Weighing mutations in a minibinder against FliS

The surface this binder covers on FliS, a flagellar secretion chaperone from Bacillales, is mostly helical, with hydrophobic patches set among charged side chains. The binder has 64 residues and lays three helices across it. The structures here are computed, and any effect on binding is a calculated prediction rather than a measurement.

Target sequence: MIGGNSVNPSEIYQRNQVTTARPEELTLMLYNGGIKFLQQAKAAIDKKDIAKAHSHITRVQDIVTELMVTLNMDYEISKTILPLYEYMKRRLIEANMAKDSEILNEIEGMFQELRTTWAQAMKQAKSV

Starting binder: MNLSPKNFTKKELRESIEELKKIKDPEELYLLLPGGFDPDSPEAQEKSERTKRFIKREFGEEEE

Computed backbone of the complex, before any changes:
Amino acid sequence: MIGGNSVNPSEIYQRNQVTTARPEELTLMLYNGGIKFLQQAKAAIDKKDIAKAHSHITRVQDIVTELMVTLNMDYEISKTILPLYEYMKRRLIEANMAKDSEILNEIEGMFQELRTTWAQAMKQAKSV
Amino acid sequence: MNLSPKNFTKKELRESIEELKKIKDPEELYLLLPGGFDPDSPEAQEKSERTKRFIKREFGEEEE
Repeated sequence: MIGGNSVNPSEIYQRNQVTTARPEELTLMLYNGGIKFLQQAKAAIDKKDIAKAHSHITRVQDIVTELMVTLNMDYEISKTILPLYEYMKRRLIEANMAKDSEILNEIEGMFQELRTTWAQAMKQAKSV
Repeated sequence: MNLSPKNFTKKELRESIEELKKIKDPEELYLLLPGGFDPDSPEAQEKSERTKRFIKREFGEEEE
């Protein structure tokens, strides 16, 4: 085939980077990936590429699901964030049905805030 | 307490995000980590490996 070099089609992360990532880095990777797929979904909607829009939005839905199923519900902070993730997943399903970029903008903003908060905590925790 | 079904409005979601931003202690945020907490537990290791596989699949590409 054409290509077939080590050009990962994306992406955001190399495989060995993921394999060796610390748990907190995995969460940041999920947030970054969500933002990337949301931007790609909006671009696909603008091009009227419904299949790509569906694929990218579905990937964001799956990212939110992964964030939800890995929460440790023994802690109060998880009870604060779980409903937020549930809302995001519901709105993503609605955006996917309607191909609505404005909903995607809303969800991207929430991802950006979560990512910024998480990245700041990681910086402070890096006092090795 | 809960007064009605959990149907979050934009105002309530904003409040949730602001509450998370007030948490400056990394240890509290780390309670949200994939794989739970207690990295020696089999459950924490399984959750971490599950997330690694997910990321490789969704962000990488050819898992084949």

Every mutation is in the binder. Each design is built on the best design so far and compared with it, and only mutations that raise the ranking are kept.

Binder F8 sits in a loop, resting against target P83. What happens when F8G removes its side chain?

Prediction: Predicted binding is about unchanged. G8 holds no lasting contact with the target, which suggests that the ring contributes little.

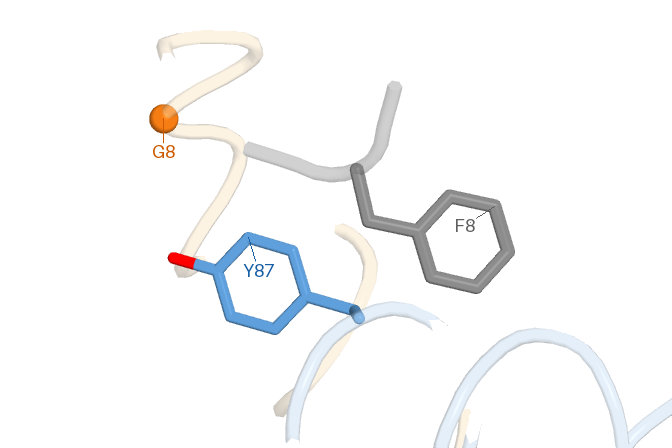
F8G near target Y87, with the old binder laid onto the new pose, the old side chain gray, the new residue orange and the target's residues blue. In every panel, a dashed line is a polar contact in that particular model; only those that persist from model to model count as bonds in the text.

In the first helix, binder S16 only grazes target T80. What does the extra methyl group of S16T do?

Prediction: The design ranks about the same. T16 now sits against T80, but the binder loses contacts elsewhere, including the salt bridge from K21 to target E113.

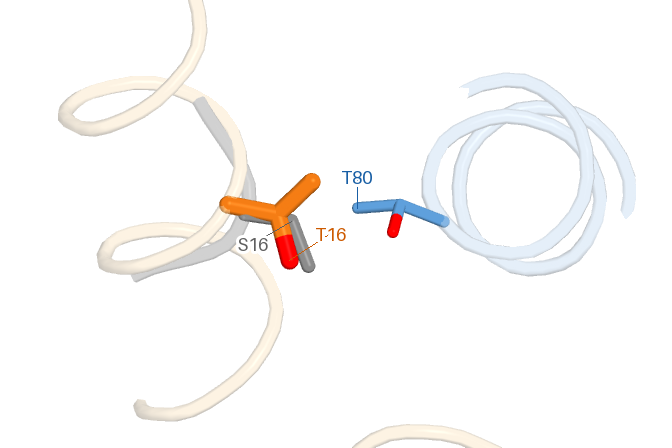
S16T beside target T80.

Binder I55, in the third helix, nestles among target V18, L26, M29 and L30. How does I55H fare?

Prediction: Predicted affinity is lower. The binder can no longer be placed reliably, so its new contacts are unknown. A polar ring probably suits this hydrophobic patch poorly, giving up water without finding hydrogen-bond partners.

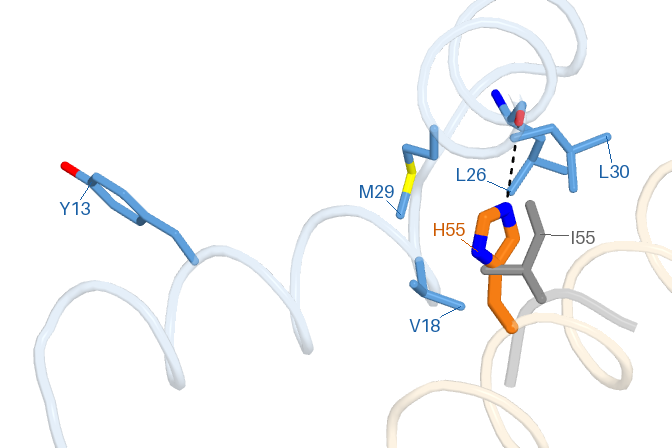
I55H with target Y13, V18, L26, M29 and L30.

Its neighbor K56 lies along target R15, V18 and T19, and hydrogen bonds to T19. What follows from shortening it with K56T?

Prediction: The ranking hardly moves. T56 only brushes R15 and V18, so the lysine's contacts appear dispensable, hydrogen bond included.

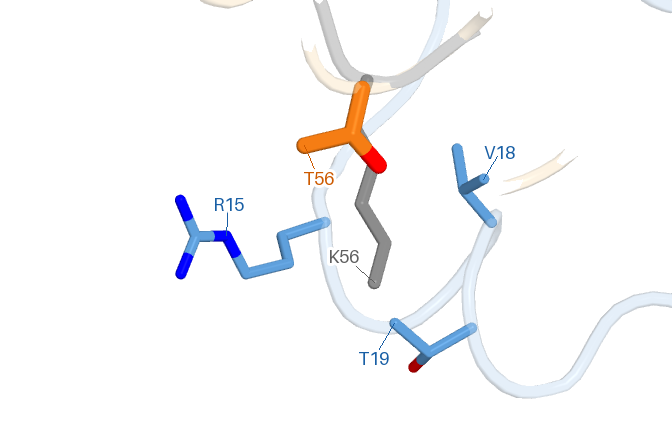
K56T with target R15, V18 and T19.

Binder Y30, in the second helix, meets target E24, W118, M122 and A125, while binder E61, in the tail, scarcely reaches target R15. What does Y30F+E61L do?

Prediction: The pair is favored by the calculation and gives the best design so far. F30 keeps the tyrosine's partners and adds target A121, and L61 lies against target E11, Q14 and R15. Dropping the hydroxyl may suit a largely nonpolar site, and leucine may cover the carbon stretches of those polar side chains, but neither mutation can be credited alone.

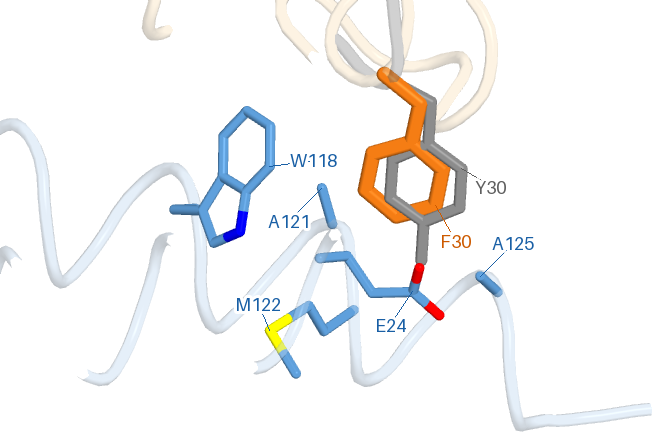
Y30F with target E24, W118, A121, M122 and A125.

Binder F54, in the third helix, contacts target L30, D62, I63 and E66. What if F54Y adds a hydroxyl?

Prediction: Predicted binding is reduced. Y54 keeps the same neighbors and even hydrogen bonds to the backbone of I63, so the contacts alone do not explain the drop. Burying the hydroxyl may cost more than the bond repays.

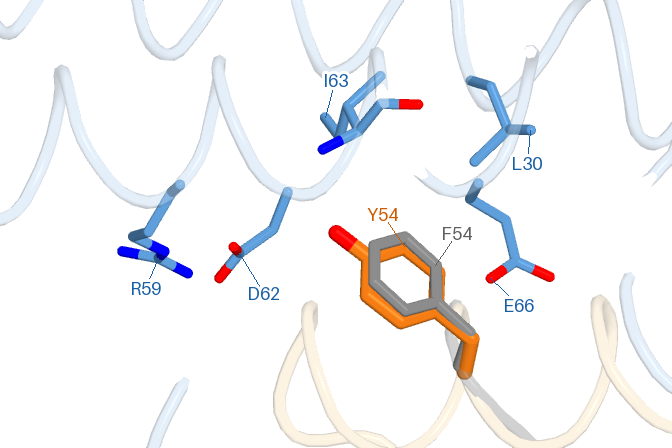
F54Y with target L30, R59, D62, I63 and E66.

Binder M1, at the tip of the chain, has no stable partner on the target. Does the negative charge of M1D matter?

Prediction: Predicted affinity is essentially the same. D1 also finds no steady partner, as might be expected of a free end.

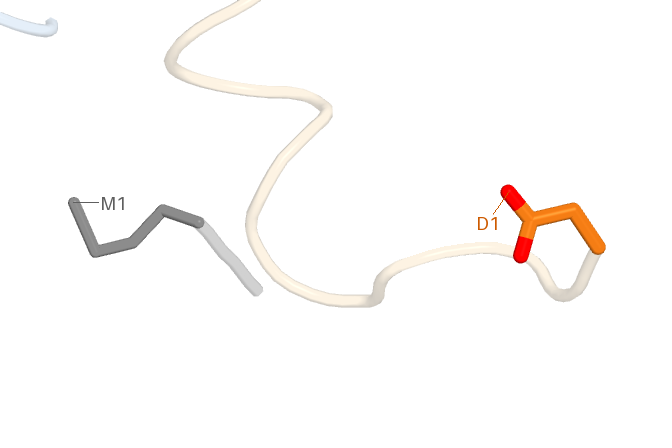
M1D, with the old binder laid onto the new pose and no target residue near enough to draw.

In the first helix, binder L13 touches target P83, L84 and Y87. What comes of trimming it with L13A?

Prediction: The design is superior by the score, and L13A joins Y30F+E61L. A13 retains only Y87, and the salt bridge from binder K10 to target E106 is among the losses elsewhere. The contacts do not account for the gain, though alanine's strong preference for helices, or relief of crowding, might.

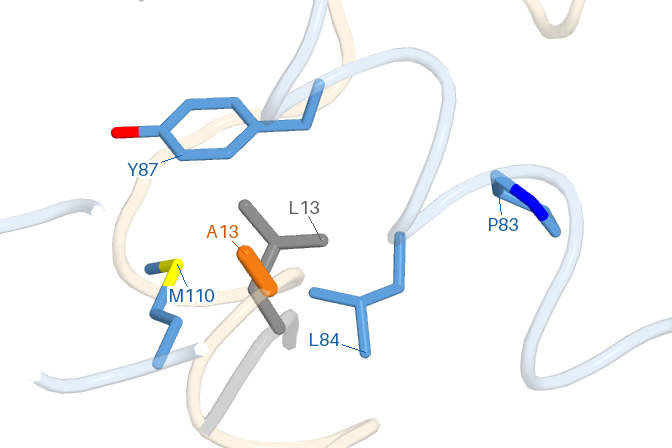
L13A with target P83, L84, Y87 and M110.

Binder L31, in the second helix, leans on target Y75, and binder R50, in the third, forms a salt bridge with target E66. Where does L31V+R50Q rank?

Prediction: It ranks about level with the best design so far. V31 touches target Y75 and I77, and Q50 hydrogen bonds to E66. The neutral bond may stand in for the salt bridge, or the mutations may offset each other.

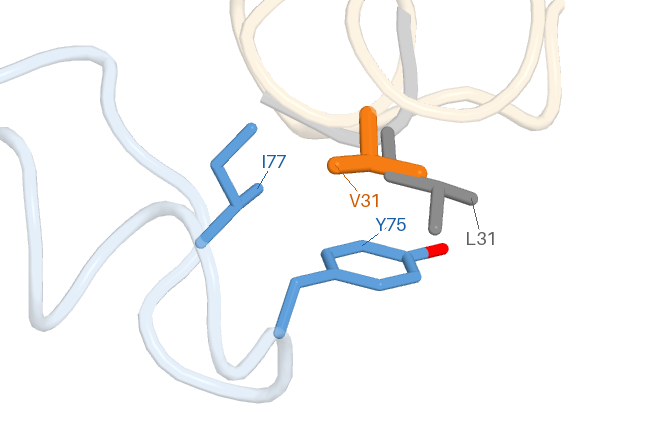
L31V with target Y75 and I77.

The binder's loop residue F8 now contacts target P83 and Y87. What does a hydroxyl do here, in F8Y?

Prediction: The calculation has no clear preference. Y8 meets target P83 and E86, with a backbone hydrogen bond to target R90, apparently an even trade.

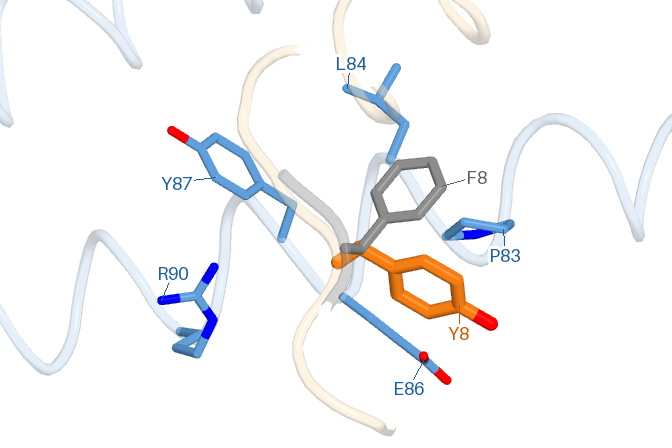
F8Y with target P83, L84, E86, Y87 and R90.

Binder L33, in the loop after the second helix, sits against target P23, E24 and W118. How does L33A compare?

Prediction: Predicted binding is improved, and L33A is carried forward. A33 keeps P23 and W118 but leaves E24, while nearby binder L31 gains target I77 and binder L32 gains W118. The smaller side chain may let the neighboring leucines settle closer.

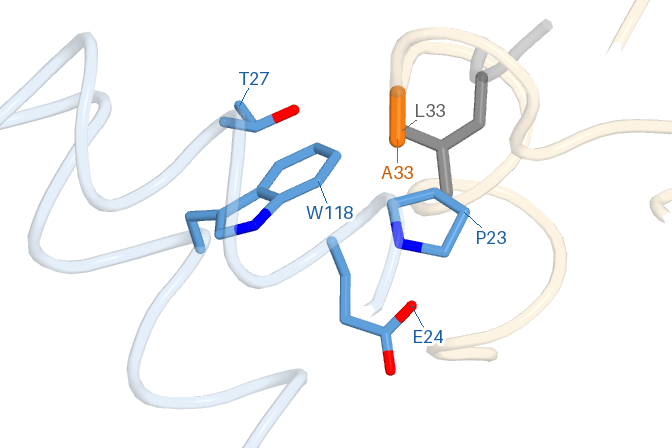
L33A with target P23, E24, T27 and W118.

From the second helix, binder F30 spans target E24, W118, A121, M122 and A125. What happens when F30I swaps the ring for a branched chain?

Prediction: The design ranks lower. I30 reaches only E24. Since tyrosine and phenylalanine both extend to the target helix bearing W118, the site probably needs a ring's reach as well as hydrophobicity.

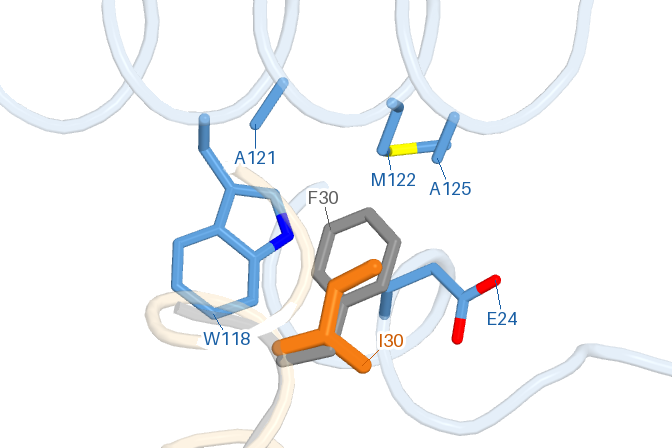
F30I with target E24, W118, A121, M122 and A125.

Binder K21, in the first helix, makes a salt bridge with target E113. What is the effect of removing its charge with K21Q?

Prediction: Predicted binding stays much as it is. Q21 hydrogen bonds to E113 and touches target T117, which may make up for the lost charge pair.

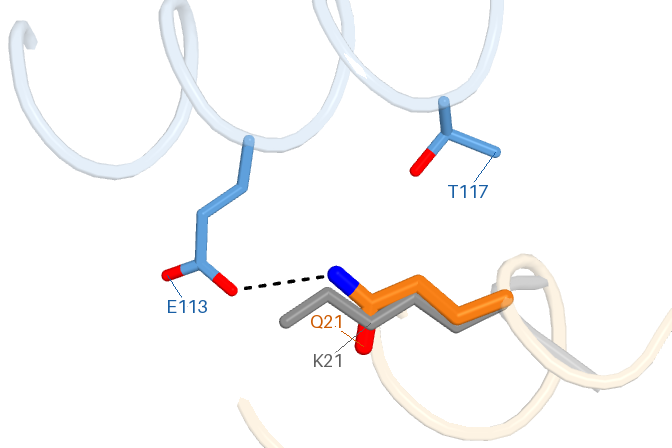
K21Q with target E113 and T117.

Binder F37, in a loop, rests on target N72 and Y75. Binder E58, in the third helix, pairs with target R59 but lies near the like charge of target D62. What about F37R+E58V?

Prediction: The design is neither superior nor inferior by the score. R37 forms a salt bridge with target E24 and a backbone hydrogen bond with Y75, while V58 meets the target's own F37. With a charge pair gained at one site and lost at the other, the effects may cancel.

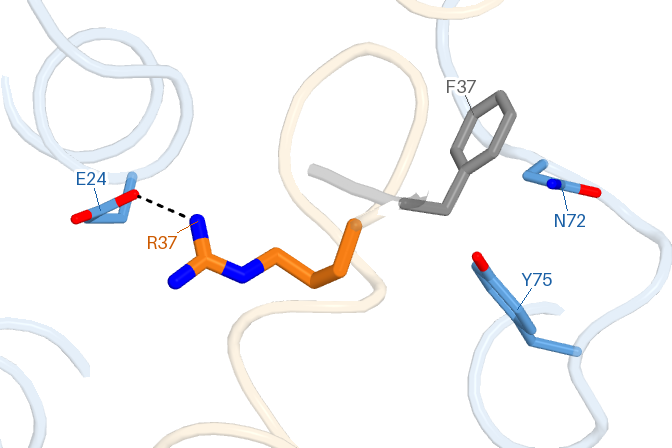
F37R with target E24, N72 and Y75.

In its loop, binder F8 currently touches target P83 and E86, with a backbone hydrogen bond to target R90. What does a positive charge, F8R, bring?

Prediction: Predicted affinity is about unchanged. R8 makes no persistent contact, even with the acidic E86. With glycine, tyrosine and arginine all tolerated, this position seems to carry little weight.

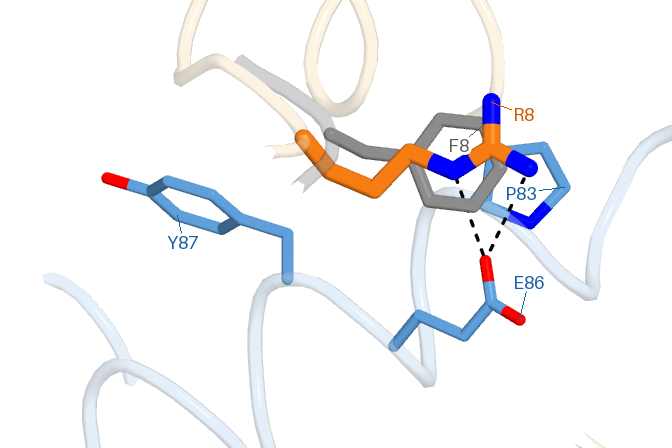
F8R with target P83, E86 and Y87.

Binder E18, in the first helix, lies close to another negative charge, target E113. How does E18L change matters?

Prediction: The ranking is much the same. The like-charge pairing disappears, and L18 finds no steady hold on the target. Perhaps water already screens the repulsion.

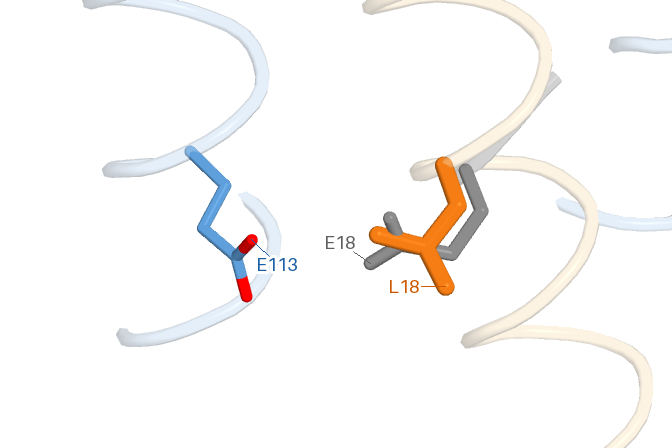
E18L near target E113.

The best design overall carries L13A+Y30F+L33A+E61L. It ranks far higher than the start, and its interface is predicted with confidence.

Final binder: MNLSPKNFTKKEARESIEELKKIKDPEELFLLAPGGFDPDSPEAQEKSERTKRFIKREFGLEEE

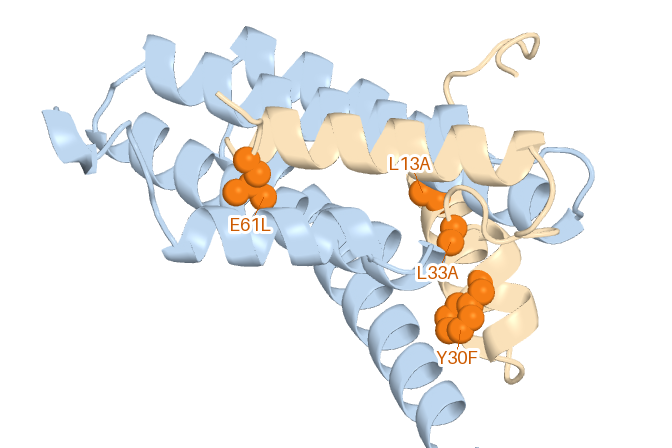
The whole final complex, with the target pale blue, the binder pale orange and the side chains that differ from the start as orange spheres.

What, then, does FliS want from a binder? The predictions favor nonpolar side chains sized to their sites. In the binder's third helix, that means isoleucine at 55 against target V18, L26, M29 and L30, and phenylalanine at 54 beside target L30 and I63. In the second helix, it means an aromatic ring at 30 reaching target W118, M122 and A125. Phenylalanine there is favored jointly with leucine at 61, near target R15. Binder I17, L20 and L32 cover further hydrophobic surface, including target I77, I81 and L84, although no design tests them.

More bulk is not always preferred: alanine outranks leucine at binder 13, facing target Y87, and at binder 33, facing target P23 and W118. Binder positions 1, 8, 16, 18, 21 and 56 tolerate the mutations tried, and rearranging charges around target E113 does little for predicted affinity. What the predictions advise against is a polar ring at binder 55, an added hydroxyl at 54, and a shorter, branched side chain in place of the ring at 30.